The binder covers a β-sheet edge, an adjoining loop and a methionine-rich helix on its target, the nascent polypeptide-associated complex protein of the Asgard group.

Target sequence: MQQKRKKSSPKDMKKMMRKMQKQGQMDFNEIQNVEEVIIRTAEKDIVIEGAQVTKLMVPGQGEMYQVIGDGVDRAKSAESAVAEEGQVEEEGAISPEDAQLVAGQAGVSLEEAEAALRQTGGDLAKAILLLKQSNF

Starting minibinder, 84 residues: GRRRIYLLAFAVRTEDGGRDRYIFFVFPSEDVLMMLIMLLAAKSEEQMREIVELFIDSDPSLRDEAIALYEFALRVLRERRRRN

Predicted structure:
């Protein structure tokens, strides 16, 4: 028995998807100029800045959205989404962005937020929980 | 912590004309997300099998995930046919 098995690759999957698009099985519309996508959970917000968002249209399905990007955890506010100040990018062991988010969410100074982040290994959610426990 | 997010959100329509509900899934990679999209867009079980075989041939370690996604997509397809 002689079998030539063709290895599939990521290109083969894209070829299949393109074929399905050509047959009218799906359609993609990229949403331009997305600033951010917020995933709000009971414990935290996950913010994806500059997310690649694609609207997917499949006959017989409701609308679908594909979201791809780098997410950063943000502690959930007790109130609704309140407008925030701009973010600051930084290098180092602890991101100033993370420290600012922890400080704002926990109601503490940047120094306290940085200390909590060091104790939790850079985990924003744990740092915020740690600070909230200490306050009470 | 910064991490790469691969997410697919579905609109689930309410019949009372209220707000649509969204169900979303987070995936470990773009390839796994792509597999689910293709499975949901497939027009037949035969095409779904073709998609699964393509992904497993590409990366055999995806076998369990591909089978789970196949079963999920099949349930979605059958649910829609029952409503219509």
């Amino acid at each position: 028995m002689q079998q030539k098995r063709k290895k599939s690759s990521p290109k083969d999957m894209k070829k299949m998807m393109r074929k399905m698009q050509k047959q009218g099985q799906m359609d993609f519309n990229e949403i331009q100029n997305v600033e951010e996508v917020i995933i709000r959970t009971a414990e935290k917000d996950i913010v994806i800045e500059g997310a690649q968002v694609t609207k997917l249209m499949v006959p017989g399905q409701g609308e679908m959205y594909q979201v791809i990007g780098d997410g950063v955890d943000r502690a959930k506010s007790a109130e609704s989404a309140v407008a925030e100040e701009g973010q600051v990018e930084e290098e180092g062991a602890i991101s100033p962005e993370d420290a600012q988010l922890v400080a704002g969410q926990a109601g503490v100074s940047l120094e306290e937020a940085e200390a909590a982040l060091r104790q939790t290994g850079g985990d924003l959610a744990k740092a915020i929980l740690l600070l909230k426990q200490s306050n009470f | 912590g910064r991490r790469r997010i691969y997410l697919l959100a579905f609109a689930v329509r309410t019949e009372d004309g209220g707000r649509d509900r969204y169900i979303f899934f987070v995936f470990p990679s773009e390839d796994v997300l792509m597999m689910l999209i293709m499975l949901l867009a497939a027009k037949s079980e035969e095409q779904m099998r073709e998609i699964v075989e393509l992904f497993i041939d590409s990366d055999p370690s995806l076998r369990d995930e591909a089978i789970a996604l196949y079963e999920f997509a099949l349930r979605v397809l059958r649910e829609r046919r029952r409503r219509n």

Every structure here is computed, and every binding outcome is inferred from those structures without measurement. Each variant is built on and compared with the incumbent, the best design so far. Residues belong to the binder unless marked as the target's.

## R2K

Q: Loop residue R2 rests against target D70 and V72. Does R2K outperform the starting design?

A: No, predicted binding is on par. Lysine keeps both contacts, and either positive side chain probably suits the acidic neighbour. The starting design stays.

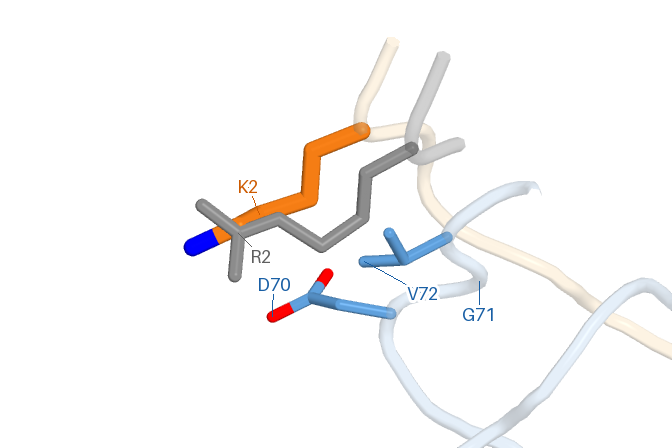
R2K beside target D70, G71 and V72, with the old side chain gray, the new orange and target residues blue. In every panel, a dashed line is a polar contact in that particular model; the text counts only contacts that most of the models share.

## A9G

Q: In the first strand, A9 pairs its backbone with target Y65. Does A9G improve the interface?

A: No, modelled binding worsens. The pairing survives, though F24 loses target I39. Glycine's flexibility may destabilize the strand.

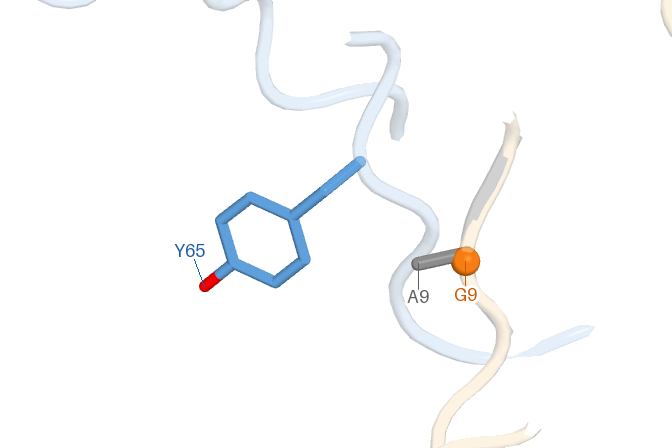
A9G beside target Y65.

## A9E+D57E

Q: A9 pairs with target Y65, and D57, in the second helix, touches target S8. Would I regret ordering A9E+D57E?

A: Probably; predicted binding gets worse. E9 adds packing against target Y65 while Y22 loses it, and E57 only grazes target K6. Glutamate may displace Y22, but either mutation could be responsible.

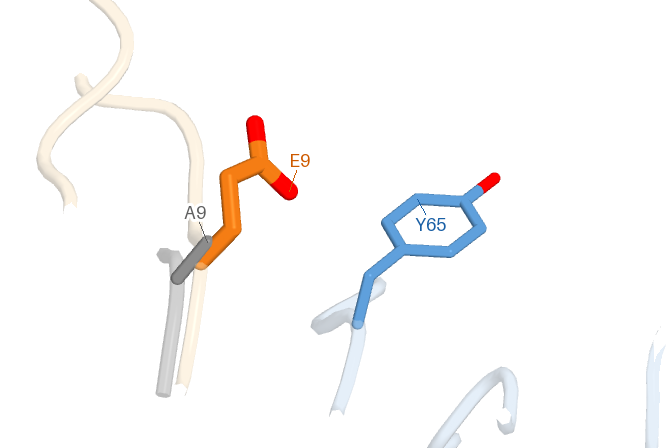
A9E beside target Y65.

## F55L+R80H

Q: F55, in the second helix, touches target M13; R80, in the third, hydrogen-bonds to target G60 and Q61. Does F55L+R80H beat the incumbent?

A: No, computed performance is about level, and neither mutation is kept. L55 still meets target M13, while H80 only brushes the loop. The pose shifts, obscuring each mutation's effect.

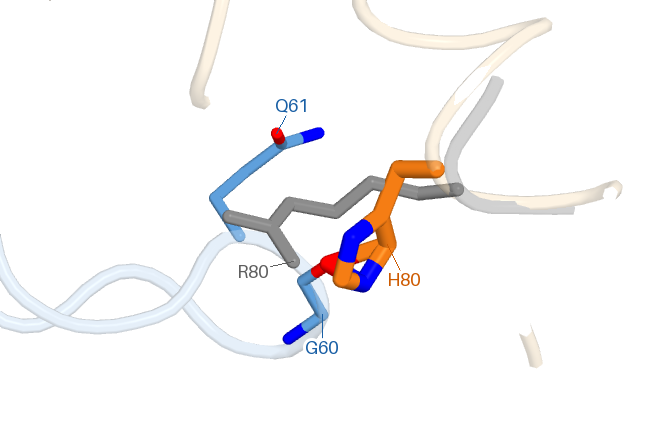
R80H near target G60 and Q61.

## L8F

Q: L8, in the first strand, lies against target M64. Does L8F improve complementarity?

A: No, predicted binding worsens sharply. F8 reaches target L56 as well as M64, but F24 loses target I39. The rigid ring may be too bulky here despite its added contact.

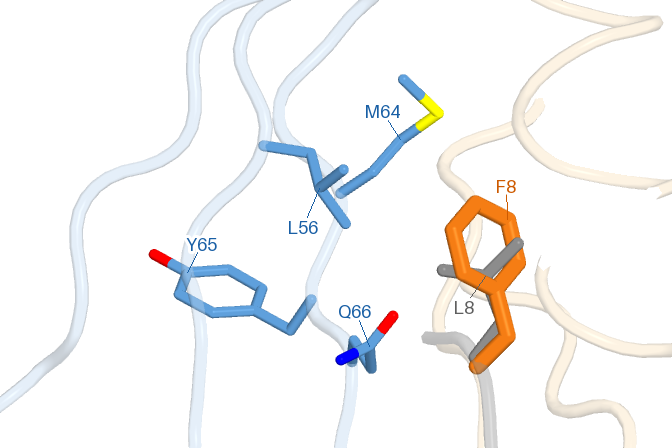
L8F among target L56, M64, Y65 and Q66.

## Y6V+M34Y

Q: Strand residue Y6 touches target I68, and M34, in the first helix, meets target M13 and M17. Is Y6V+M34Y an order I'd regret?

A: Probably; binding is expected to weaken. V6 keeps its partner, but Y34 loses target M13, and L7 and F24 lose target I39. Either reduced strand coverage or a stiff ring among methionines could explain this.

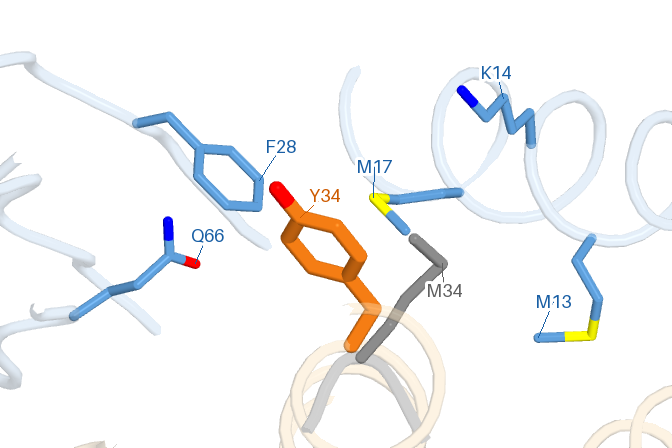
M34Y with target M13, K14, M17, F28 and Q66.

## V76Q

Q: V76, in the third helix, grazes target Q61. Is it fair to say V76Q outperforms the incumbent?

A: Yes, it is predicted to bind better and becomes the incumbent. Q76 still only grazes target Q61, but the A11 backbone now hydrogen-bonds to that residue, and L33 reaches target I68. A polar side chain may suit this loop, though the benefit looks indirect.

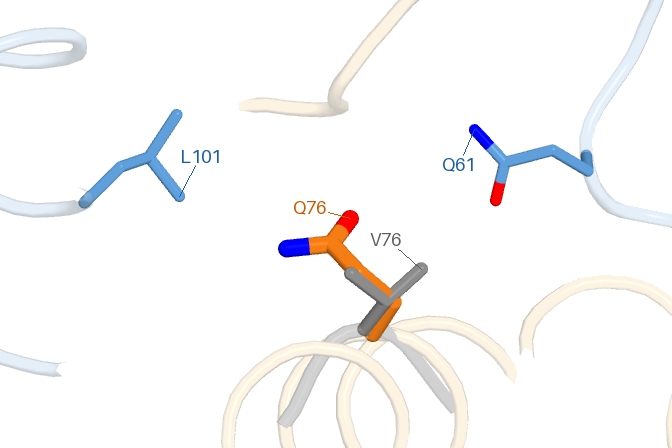
V76Q with target Q61 and L101.

## F10T+T14D

Q: Strand residue F10 leans on target M64, while loop residue T14 has no lasting target contact. Does F10T+T14D improve the fit?

A: No, modelled binding is far worse. T10 still touches target M64, and D14 finds no steady partner. The contacts neither explain the drop nor assign it to one mutation.

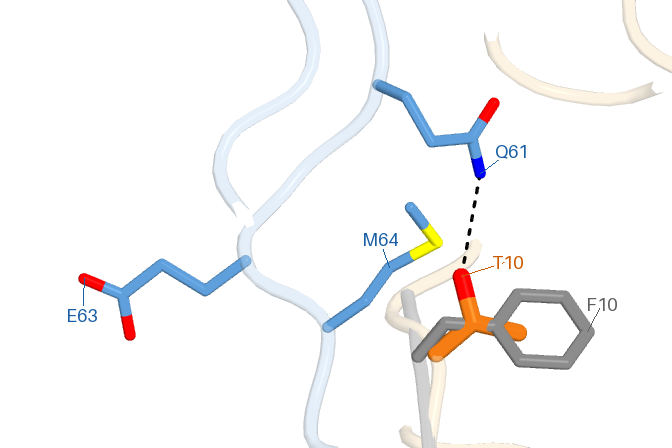
F10T beside target Q61, E63 and M64.

## L69E

Q: L69, in the third helix, makes no consistent target contact. Would I regret L69E?

A: Probably; predicted binding falls. E69 also lacks a partner, and A11 trades its bond to target Q61 for one to target E63. Replacing leucine with a charge may disturb the binder's own packing.

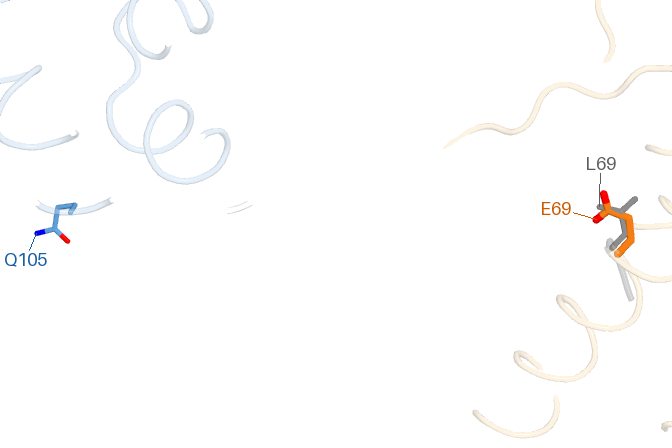
L69E with target Q105.

## F24L

Q: F24, in the second strand, sits against target I39. Does F24L outperform the incumbent?

A: No, it underperforms in the prediction. L24 has no stable target contact, suggesting that leucine lacks the reach for this hydrophobic patch.

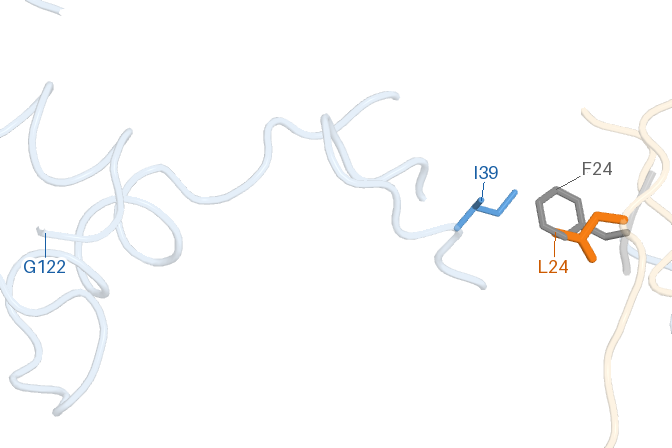
F24L with target I39 and G122.

## R80M

Q: In the incumbent, R80 rests on target G60. Does R80M improve complementarity?

A: No, computed binding worsens. M80 only skims target G60 and Q61, and A11 loses its bond to the latter. Since histidine was tolerated alongside F55L, polarity may matter here.

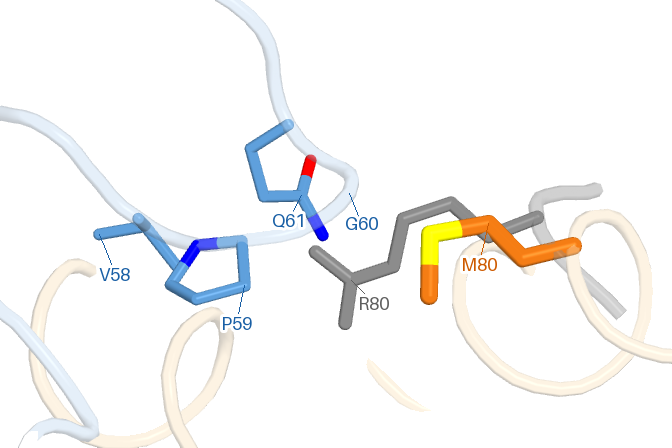
R80M beside target V58, P59, G60 and Q61.

## Y22H+A42P

Q: Y22, in the second strand, brushes target E63, and loop residue A42 brushes target M20 and Q25. Would I regret ordering Y22H+A42P?

A: Probably; predicted binding gets much worse. H22 loses steady contact, P42 remains peripheral, and I51 loses target M16. Proline may distort the loop between the helices, although its effect is not isolated.

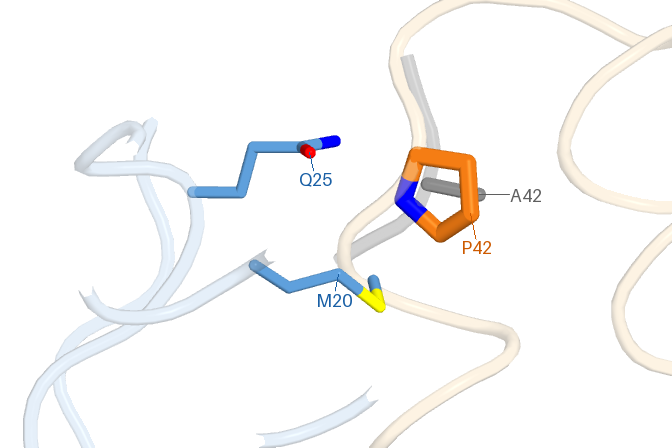
A42P near target M20 and Q25.

## I5Y+A42D

Q: Strand residue I5 touches target I48 and pairs with target G69, while A42 grazes target M20 and Q25. Does I5Y+A42D beat the incumbent?

A: No, it is predicted to do far worse. The binder's placement is too uncertain to read contacts from. Tyrosine may crowd the sheet, or aspartate may upset the loop.

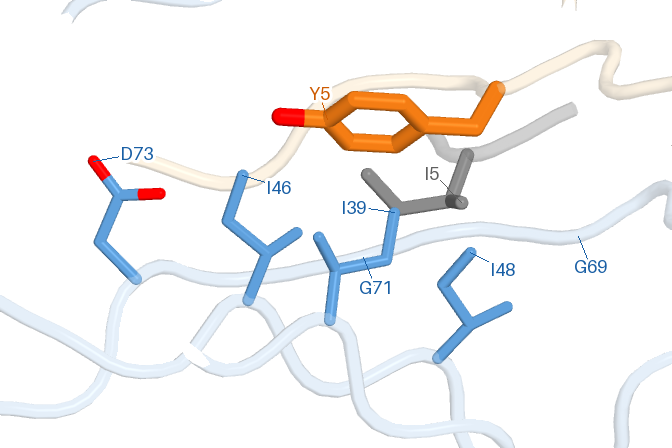
I5Y with target I39, I46, I48, G69, G71 and D73.

## F10T+R13L

Q: F10 contacts target M64, and loop residue R13 has no steady partner on the target. Does F10T+R13L improve the interface?

A: Yes, predicted binding improves, and both mutations join V76Q in the incumbent. T10 keeps target M64, and L13 lightly touches target G60 and Q61. Q76 now hydrogen-bonds to target Q61, R80 rests against it, and Y22 bonds to the backbone of target E63. F10T fared badly with T14D, so the accompanying loop mutation probably makes the difference, though R13L is never tested alone.

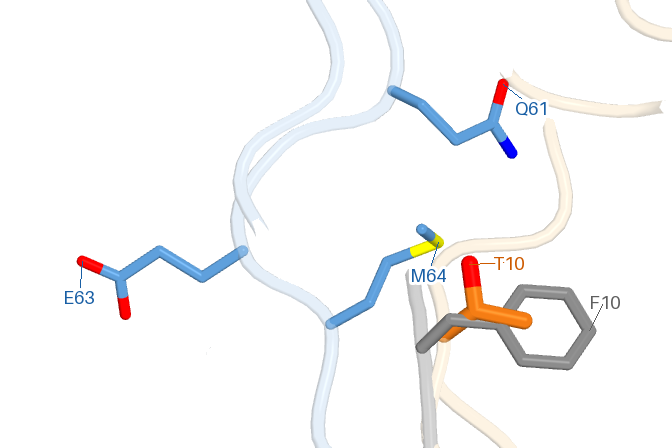
F10T with target Q61, E63 and M64.

## A11N

Q: The backbone of strand residue A11 hydrogen-bonds to target Q61. Is A11N something I'd regret?

A: Probably; modelled binding declines. N11 bonds to the backbone of target E63 instead, while Y22 loses its bond there and A41 loses target V58. Asparagine may compete with an arrangement that already fits.

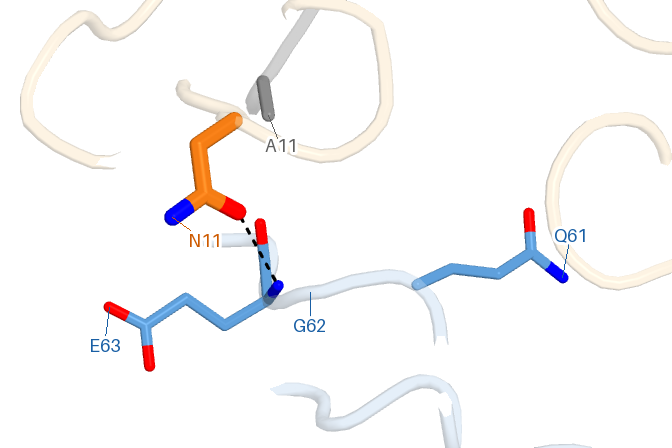
A11N beside target Q61, G62 and E63.

## A42R+S58L

Q: A42 skims target M20 and Q25, and S58, in the second helix, touches target S8. Does A42R+S58L outperform the incumbent?

A: No, predicted binding is much weaker. R42 engages target M20 and Q25, and L58 spreads over target S8, S9 and M13. However, A41 and Q47 lose their hydrogen bonds to target Q25, and I51 loses target M20. The added bulk may displace more useful contacts.

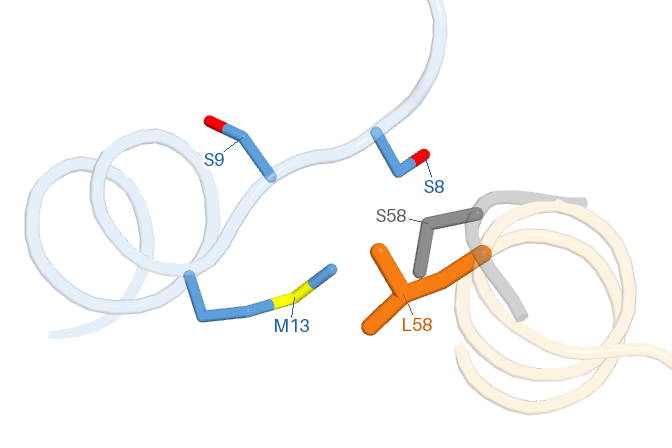
S58L against target S8, S9 and M13.

## K43R+Q47E

Q: Loop residue K43 touches target Q25; Q47, in the second helix, hydrogen-bonds to it and meets target M20. Does K43R+Q47E improve complementarity?

A: No, expected binding is about unchanged, so the incumbent stays. R43 adds a bond to the backbone of target Q23, while E47 keeps its hydrogen bond but loses target M20. Gain and loss may cancel.

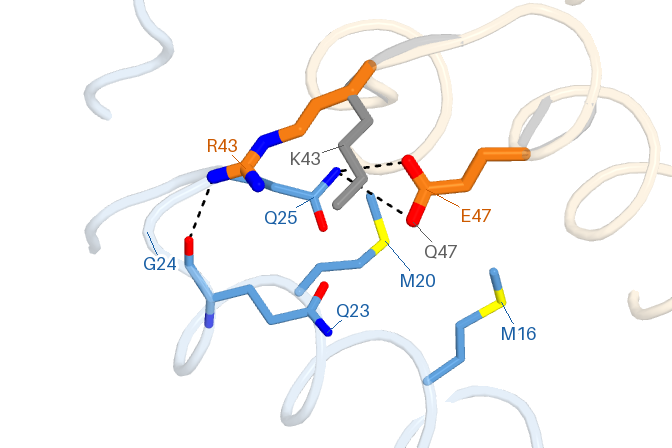
K43R+Q47E with target M16, M20, Q23, G24 and Q25.

## What the target wants

The best design carries F10T+R13L+V76Q. It is predicted to bind far better than the start, with a confidently modelled interface.

Final sequence: GRRRIYLLATAVLTEDGGRDRYIFFVFPSEDVLMMLIMLLAAKSEEQMREIVELFIDSDPSLRDEAIALYEFALRQLRERRRRN

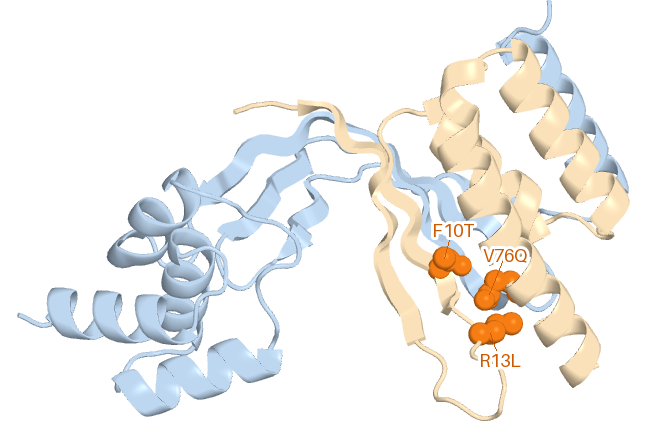
The final complex, with the target pale blue, the binder pale orange and side chains changed from the start as orange spheres.

The predictions favor a binder strand, residues 3 to 11, running along the target's sheet edge. R3 and R4 form salt bridges with target D73 and D70, while aliphatic I5, L7 and L8 cover target I48, I39, V67 and M64. Alanine is preferred at 9 and 11, and phenylalanine over leucine at 24.

Hydrophobic M34, M38, I51, L54 and F55 cover the target's methionine-rich helix, with the A41 backbone and Q47 bonding to target Q25. Around target Q61, the models favor polar side chains at 76 and 80, together with the T10 and L13 pair.

They disfavor a ring at 8, glycine at 9, asparagine at 11, glutamate at 69 and methionine at 80. Every variant replacing A42 is predicted to bind far worse, though each carries a second mutation. Above all, the predictions favor preserving the existing fit over enlarging side chains to collect contacts.